Side-chain replacements in an antibody Fv modelled against ribosomal protein uL24

The target was large ribosomal subunit protein uL24 from the PVC group (residues unprefixed below): MKMHVKRGDTVLVLSGADAGKTGKVLQVFPSQARAIVEGIRQVTRHLRKSQDYPKGAIIKKEAPLHVSKLKRQASAAKSVPPRPEKKAK

The starting Fv, numbered sequentially along its heavy (H:) and light (L:) chains, was: VH: QVHLQQSGAELLRPGTSVKMSCKASGYTFTDYTMGWTKQRPGHGLEWIGDIDPDDGQINYNEKFKGKATLTADKSSSTAYMQFSSLTSEDSAIYYCARGRVPTGSYHGMAYWGQGTSVTVSS VL: DIILTQDELSNPVTSGESVSISCRSSKSVQDIDGLNELNWFLQRPGQSPQLLIYLASFRHSGVSDRFSGSGSGTDFTLEISRVKAEDVGVYYCQQSRSFPFTFGGGTKLEIK

Backbone model:
Amino acid sequence: MKMHVKRGDTVLVLSGADAGKTGKVLQVFPSQARAIVEGIRQVTRHLRKSQDYPKGAIIKKEAPLHVSKLKRQASAAKSVPPRPEKKAK
Amino acid sequence: QVHLQQSGAELLRPGTSVKMSCKASGYTFTDYTMGWTKQRPGHGLEWIGDIDPDDGQINYNEKFKGKATLTADKSSSTAYMQFSSLTSEDSAIYYCARGRVPTGSYHGMAYWGQGTSVTVSS
Amino acid sequence: DIILTQDELSNPVTSGESVSISCRSSKSVQDIDGLNELNWFLQRPGQSPQLLIYLASFRHSGVSDRFSGSGSGTDFTLEISRVKAEDVGVYYCQQSRSFPFTFGGGTKLEIK
Repeated sequence: MKMHVKRGDTVLVLSGADAGKTGKVLQVFPSQARAIVEGIRQVTRHLRKSQDYPKGAIIKKEAPLHVSKLKRQASAAKSVPPRPEKKAK
Repeated sequence: QVHLQQSGAELLRPGTSVKMSCKASGYTFTDYTMGWTKQRPGHGLEWIGDIDPDDGQINYNEKFKGKATLTADKSSSTAYMQFSSLTSEDSAIYYCARGRVPTGSYHGMAYWGQGTSVTVSS
Repeated sequence: DIILTQDELSNPVTSGESVSISCRSSKSVQDIDGLNELNWFLQRPGQSPQLLIYLASFRHSGVSDRFSGSGSGTDFTLEISRVKAEDVGVYYCQQSRSFPFTFGGGTKLEIK
């Protein structure tokens, strides 16, 4: 499936509870027309005990959302060199 | 500007306790998880745990459960870590650090305090 | 606990060279969504750690494009091109896939 957003793009959320927010696309799922956007649609999960969480856990992670809710924004596709930093404040 | 200011160095006797602080400024304190890390020479970095200052939810590394107590004071934008029953193994530099994105994302700790040096002498 | 293993660099690096730093995980750090919860930090002498790379390959804001991360599952690499004096320090990988979060033992970078 052809997607208008790809991993690493900066997108604007067009609708829903996070409308008006922007974030970086962390993952795409072309067959579902969905993407994970950093900081968007964060869902609280109450995880049962498992190998990964032996005591269980409560975590927040981004859930996938449909790409029709996303608009790719112009972004700095290349990283710039780190700005010279003053000694830590 | 995000800034995490930690309390000063501590010299303590075995069997006592210590409470160190991490004062946050430059952002909304309750929007971000605050994590704590121990650094001993020769032992690298160890994650102690983290706290969500909004609801007080805490995740501890089991190794430090019962040893460390994490708290947060919304009114002063300050996170605290208390260690009990100090031994020489607790001599280390302790860092607080804030996550990259709001609401406790685990995509790396981007902003670090300067560290609090704790020395437990016999 | 997930154990992260980092190899030592055998010799100081010549300024301007490229270097690769490895991190191997005892268990996959890839989550159900395919995200690799593996982060890279630099700790310069006398300083706090600073985040370089998150989710295996994303550069943190303000980090030079001389740093790049790659890998998946259990094997990860941090590449540093055109090494400069300011790159001296200890590089740590850290997993945030499973509690307790854990760090690698560190890889010291020195310049001759």

All structures were computer models, and every effect on binding was predicted from them rather than measured.

The first variant, H:T103→S + L:S98→Y + L:F99→I, came out far behind the starting design, which served as the reference, in the prediction. H:T103 had hydrogen-bonded to Q42, while L:S98 and L:F99 in CDR-L3 had held the target loop at D52 and Y53. The variant could not be placed reliably, but tyrosine may have crowded that loop, and isoleucine offered Y53 no aromatic partner.

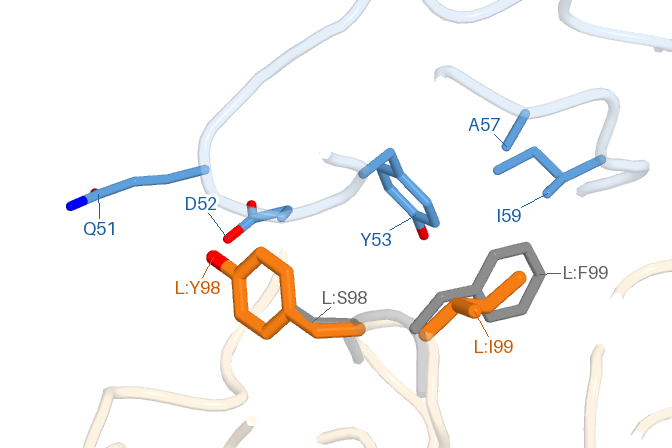
L:F99→I and L:S98→Y overlaid on the reference pose near D52 and Y53, with old side chains gray, new ones orange and target residues blue. These views use one predicted model apiece and draw its polar contacts as dashes; only those that persist from model to model count as bonds in the text.

With H:R100→G + L:L35→F + L:F58→I, the prediction fell far behind. The reference had a salt bridge from H:R100 to E38, with L:L35 resting on L26 and L:F58 spanning R7, K24 and L26. No dependable pose emerged; losing the charge and reshaping both hydrophobic contacts were plausible causes.

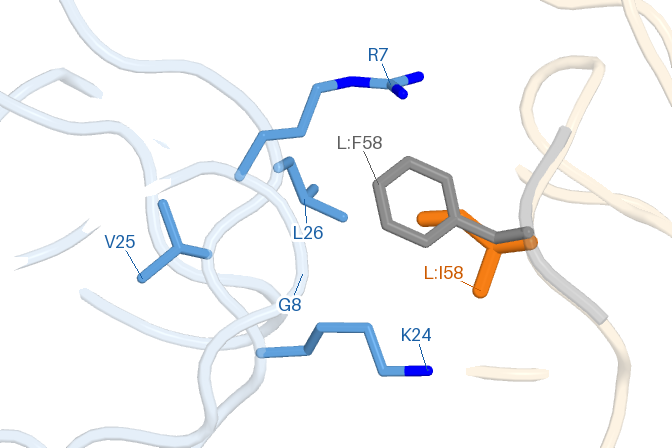
L:F58→I overlaid on the reference pose beside R7, K24 and L26.

L:Y54→R + L:F58→L + L:F99→D also came out far behind. It removed three aromatic rings: framework L:Y54 against E38, L:F58 against the L26 patch, and L:F99 against Y53. The pose was uncertain, although an aspartate beside D52 would be expected to repel it.

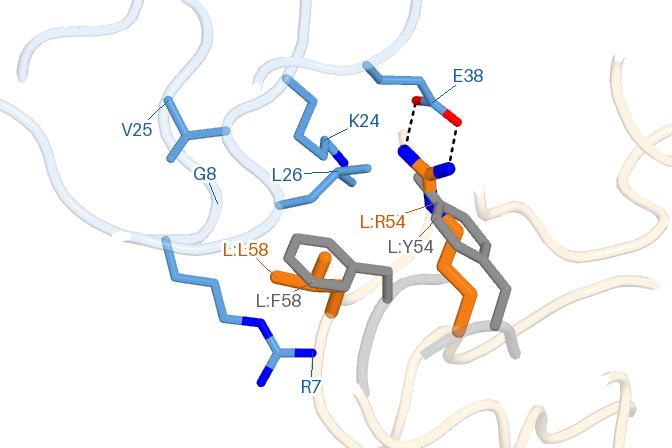
L:F58→L and L:Y54→R near R7, K24, L26 and E38.

The prediction put L:K27→R + L:Y54→F + L:S98→A far behind. L:K27 had formed a salt bridge with D52, L:S98 had hydrogen-bonded to it, and L:Y54 had lain against E38. These conservative replacements deleted two hydroxyls near acidic residues, which may have mattered, but the model gave no trustworthy pose.

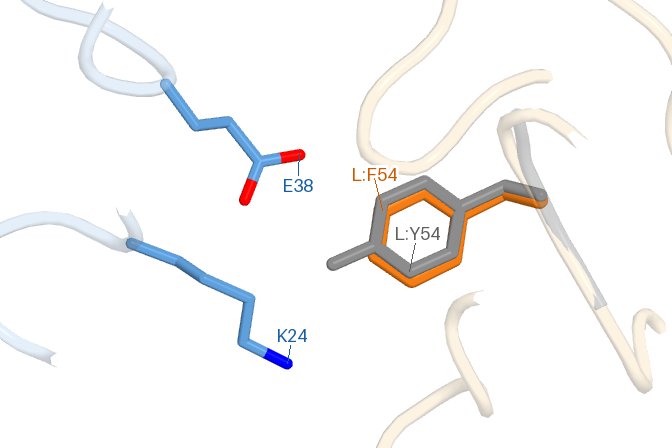
L:Y54→F overlaid on the reference pose near K24 and E38.

H:Q57→H + H:N59→H + L:D33→F came out ahead in the prediction. In CDR-H2, H:H57 packed on I58, which glutamine had only grazed, and H:H59 newly reached A57 and hydrogen-bonded to the I58 backbone. Framework H:E62 gained contact with K55. In CDR-L1, L:F33 kept the backbone hydrogen bond to Q27 and extended the packing on F29 and I36 to P64. This nonpolar patch probably suited a ring better than a carboxylate. All three replacements entered the reference.

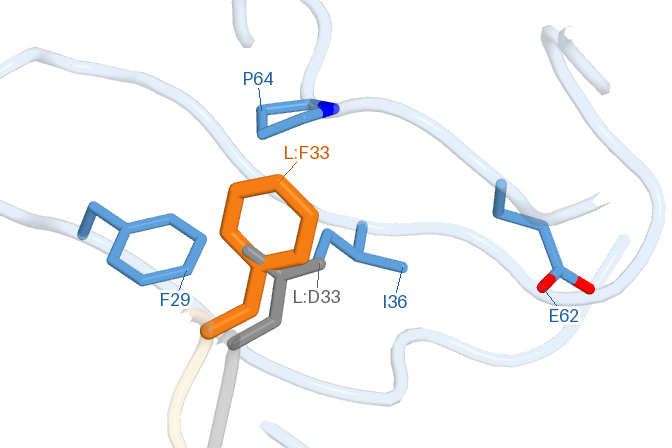
L:D33→F among F29, I36 and P64.

L:L35→D + L:E37→D + L:S57→Y landed far behind the new reference, with no reliable pose. The original residues had covered L26, paired with K61 and hydrogen-bonded to R7, respectively. A charge against L26, a shorter reach toward K61 and extra bulk at R7 could each have contributed.

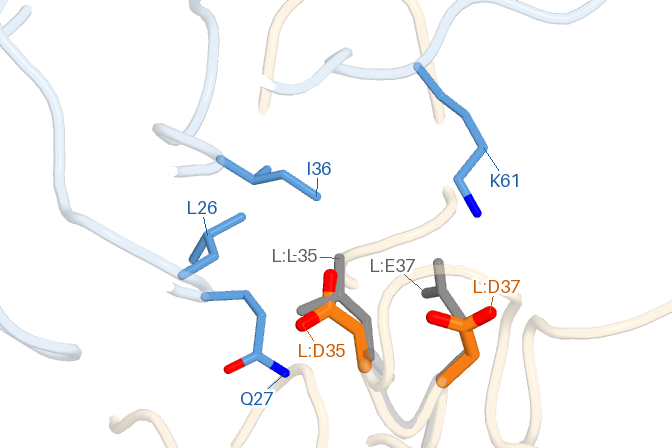
L:L35→D and L:E37→D overlaid on the reference pose near L26 and K61.

For H:Y32→F + H:Y106→L + L:Y54→V, the predicted result was again far behind. H:Y32 had made no steady contact, but H:Y106 had rested on I59 and L:Y54 on E38. The smaller aliphatic residues may have left gaps, though the pose was too uncertain to show this.

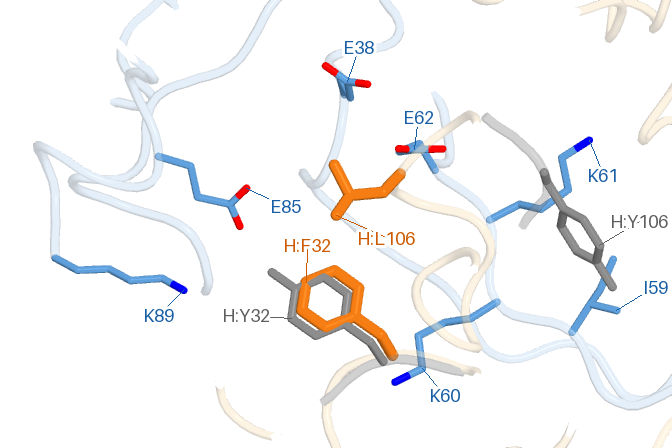
H:Y106→L and H:Y32→F overlaid on the reference pose near E38, I59 and K60.

H:Y32→R + L:D31→Y + L:L55→A came out far behind. H:R32 stayed clear of the target, and L:Y31 traded a salt bridge with K61 for packing alone. L:A55 gave up the leucine's contact with L26 and merely brushed R7, while H:E62 lost K55. Weaker charge pairing and a less covered L26 offered a likely explanation.

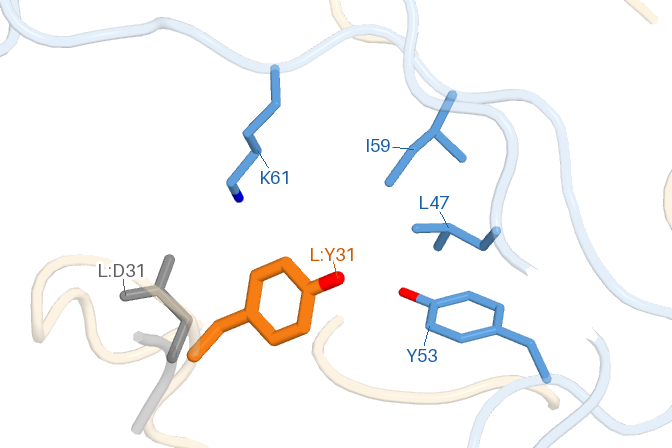
L:D31→Y beside Y53, I59 and K61.

H:H59→N + H:R100→K + H:V101→T drew level in the prediction and was not retained. H:N59 only skimmed A57 and I58, H:K100 lost the arginine's salt bridge to E38, and H:T101 packed on E38 as valine had. The L:D31 bridge to K61 also disappeared. These losses had little net effect, suggesting that those contacts were not essential.

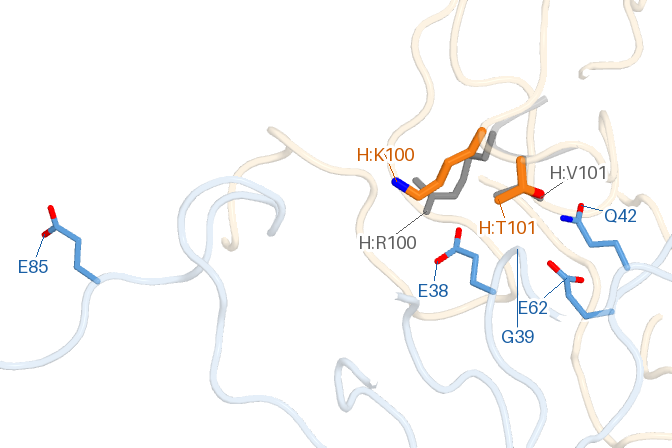
H:V101→T and H:R100→K near E38, G39 and Q42.

The single replacement H:G108→A came out ahead and joined the reference. Neither residue at this CDR-H3 position contacted the target steadily, and the H:Y106 packing on I59 and the H:H107 hydrogen bond to E62 were lost. The contacts therefore did not explain the gain; alanine may have restricted the loop's conformation.

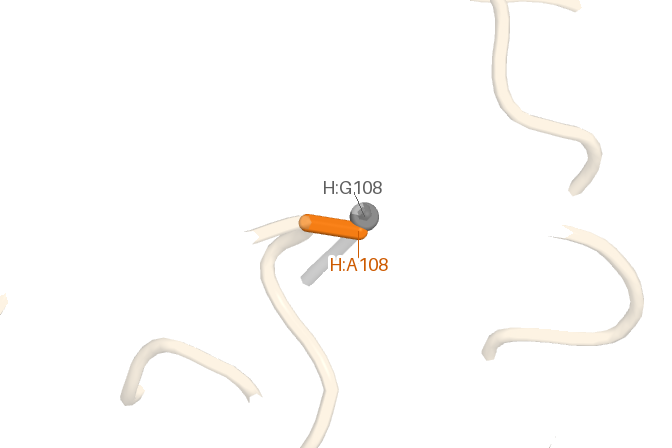
H:G108→A, with no target residue close enough to be drawn.

The prediction for H:P53→L + H:D54→E + L:S57→M was about even with the reference, which stayed unchanged. H:L53, like the proline, made no steady contact. H:E54 formed a new salt bridge with K60, as did H:D52 and H:D55, while L:M57 packed on R7 in place of serine's hydrogen bond. The extra ion pairs may have been too exposed to water to help, or offset by the other changes.

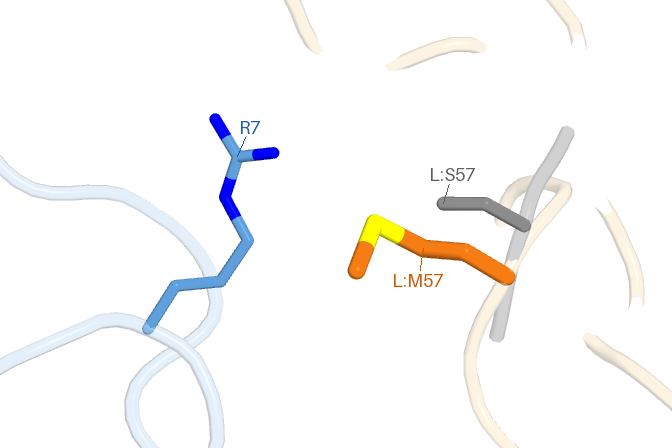
L:S57→M beside R7.

H:D31→E + H:T103→G + L:H60→D moved ahead in the prediction and became the reference. H:T103, by then lying against K60, gave way to a glycine that scarcely reached it. The other two positions had no steady contact before or after. No new contact accounted for the gain, though added negative charge near a lysine-rich target or altered CDR-H3 geometry might have helped.

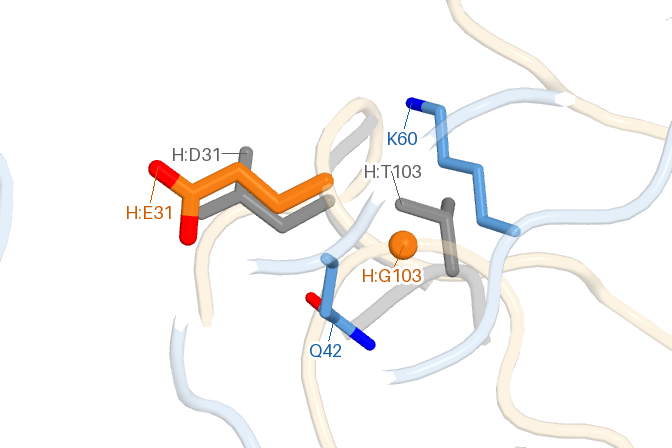
H:T103→G and H:D31→E with Q42 and K60.

L:F58→R + L:R59→F + L:F99→Y came out far behind. L:R58 exchanged broad packing on R7, K24 and L26 for a hydrogen bond to the L26 backbone, L:F59 lost a marginal contact with K24, and L:Y99 kept D52 and Y53 but lost A57. The pose shifted, breaking hydrogen bonds from L:S57 to R7, L:R97 to Y53 and L:S98 to D52. Placing a positive charge between R7 and K24 was a plausible cause.

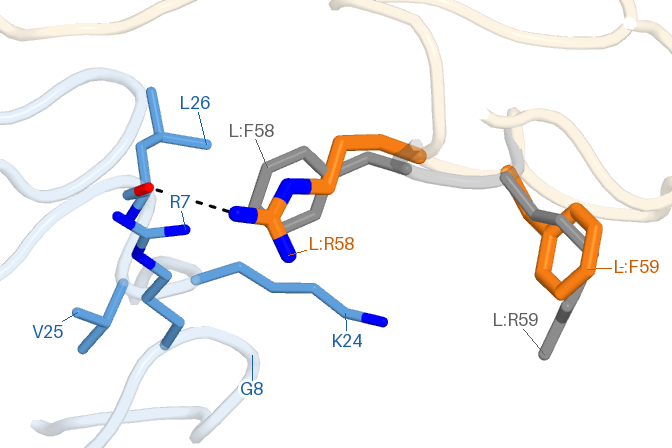
L:F58→R and L:R59→F near R7, K24 and L26.

On its own, L:R97→Y fell behind in the prediction. Tyrosine preserved the backbone hydrogen bond to Y53 but not the salt bridge with D52, and neighboring L:S98 lost its hydrogen bond to D52 too. The arginine thus appeared to support a small polar network around that aspartate.

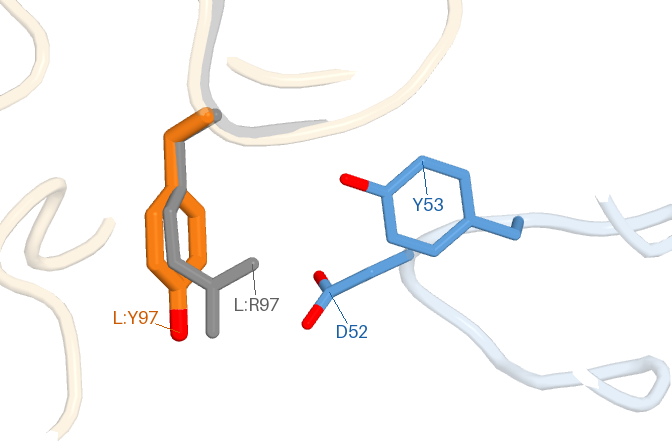
L:R97→Y beside D52 and Y53.

The prediction left H:H57→W + L:L35→V + L:R97→L far behind. H:W57 still packed on I58, but the shorter L:V35 only grazed L26 and Q27. L:L97 lost the D52 salt bridge and Y53 hydrogen bond, and the bonds from L:S98 and L:F99 to D52 also broke. A restored bridge between L:D31 and K61 apparently could not compensate for loosening both light-chain loops.

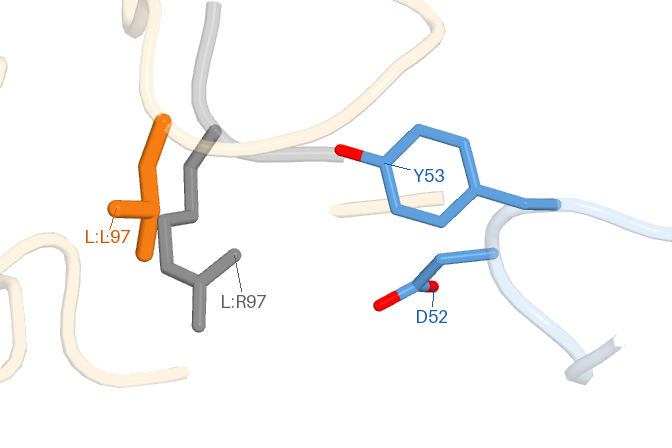
L:R97→L beside D52 and Y53.

H:R100→N + H:G103→Q + H:H107→K came out behind. H:Q103 gained a backbone hydrogen bond to K60, H:K107 turned a faint contact with E62 into a salt bridge, and L:Y54 bonded to K24. H:N100, however, lost E38 entirely. Since lysine had been tolerated there, positive charge may have mattered more than the bridge itself, although the replacements were not separated.

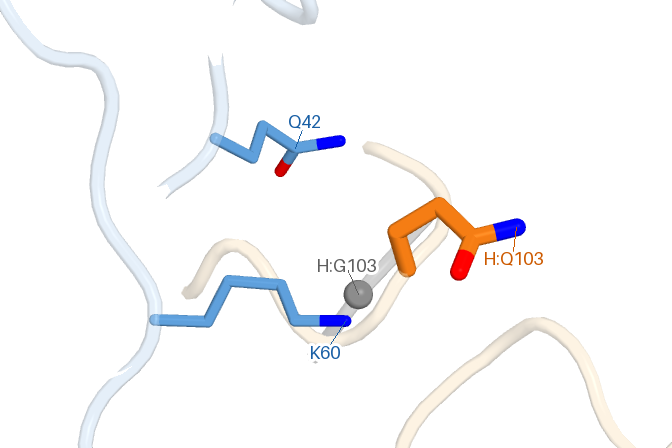
H:G103→Q near Q42 and K60.

The reversion H:H57→Q came out level in the prediction and was not carried forward. Glutamine packed on I58 as histidine had. H:H59 lost its packing on A57, while H:D52 and H:D55 paired with K60 and the H:G104 backbone bonded to Q42. Histidine at this position therefore seemed dispensable in this background.

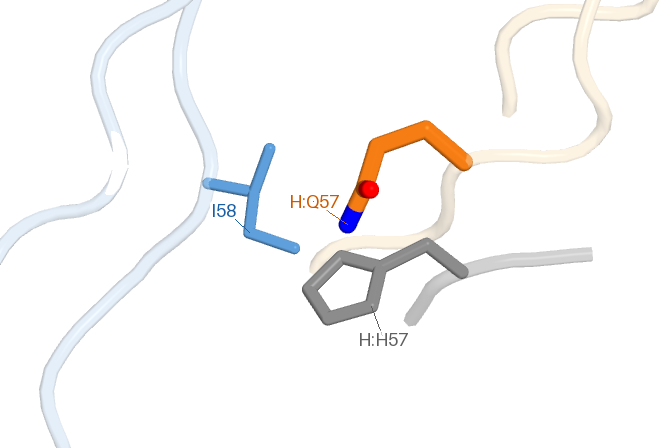
H:H57→Q beside I58.

H:P102→H + L:L35→F + L:F58→G came out far behind, without a credible pose. H:P102 had hydrogen-bonded to Q42 through its backbone, and the two light-chain residues had shared L26. Removing the proline's constraint, enlarging the leucine and deleting the L:F58 ring could each have disturbed the fit.

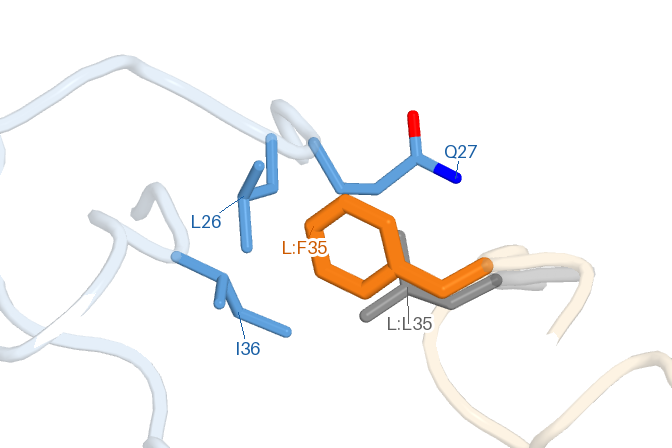
L:L35→F overlaid on the reference pose near L26, Q27 and I36.

The best design carried H:D31→E + H:Q57→H + H:N59→H + H:T103→G + H:G108→A + L:D33→F + L:H60→D. It came out far ahead of the start in the prediction, with a confidently modelled interface.

Its sequence was: VH: QVHLQQSGAELLRPGTSVKMSCKASGYTFTEYTMGWTKQRPGHGLEWIGDIDPDDGHIHYNEKFKGKATLTADKSSSTAYMQFSSLTSEDSAIYYCARGRVPGGSYHAMAYWGQGTSVTVSS VL: DIILTQDELSNPVTSGESVSISCRSSKSVQDIFGLNELNWFLQRPGQSPQLLIYLASFRDSGVSDRFSGSGSGTDFTLEISRVKAEDVGVYYCQQSRSFPFTFGGGTKLEIK

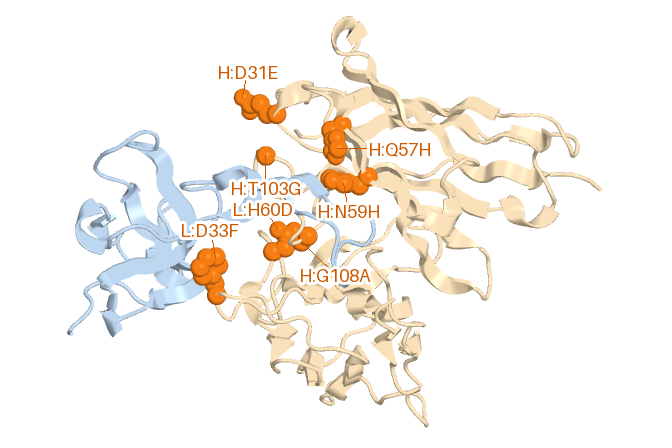
The final complex, with the target pale blue, the binder pale orange and side chains differing from the start as orange spheres.

Overall, the predictions favored an interface carried largely by the light chain. The target's strand surface suited hydrophobic side chains: L:L35 and L:L55 on L26, L:F58 across R7, K24 and L26, and L:F33 on F29, I36 and P64. The D52 loop suited positive charges at L:K27 and L:R97, a small hydroxyl at L:S98, and the L:F99 ring against Y53 and A57. L:Y54 met E38, and the acidic L:E37 met K61. Among these positions, only L:R97 was tested alone, so the other preferences remained inferences from combined replacements.

The heavy chain appeared more tolerant. The favored design kept a positive charge at H:R100 near E38 and the H:P102 backbone bond to Q42, with histidines on A57 and I58 and small residues at H:G103 and H:A108. The predictions argued against neutralizing L:R97, shrinking or charging the residues over L26, and replacing L:Y54 or L:F99, while variants that added salt bridges to K60 brought no net gain.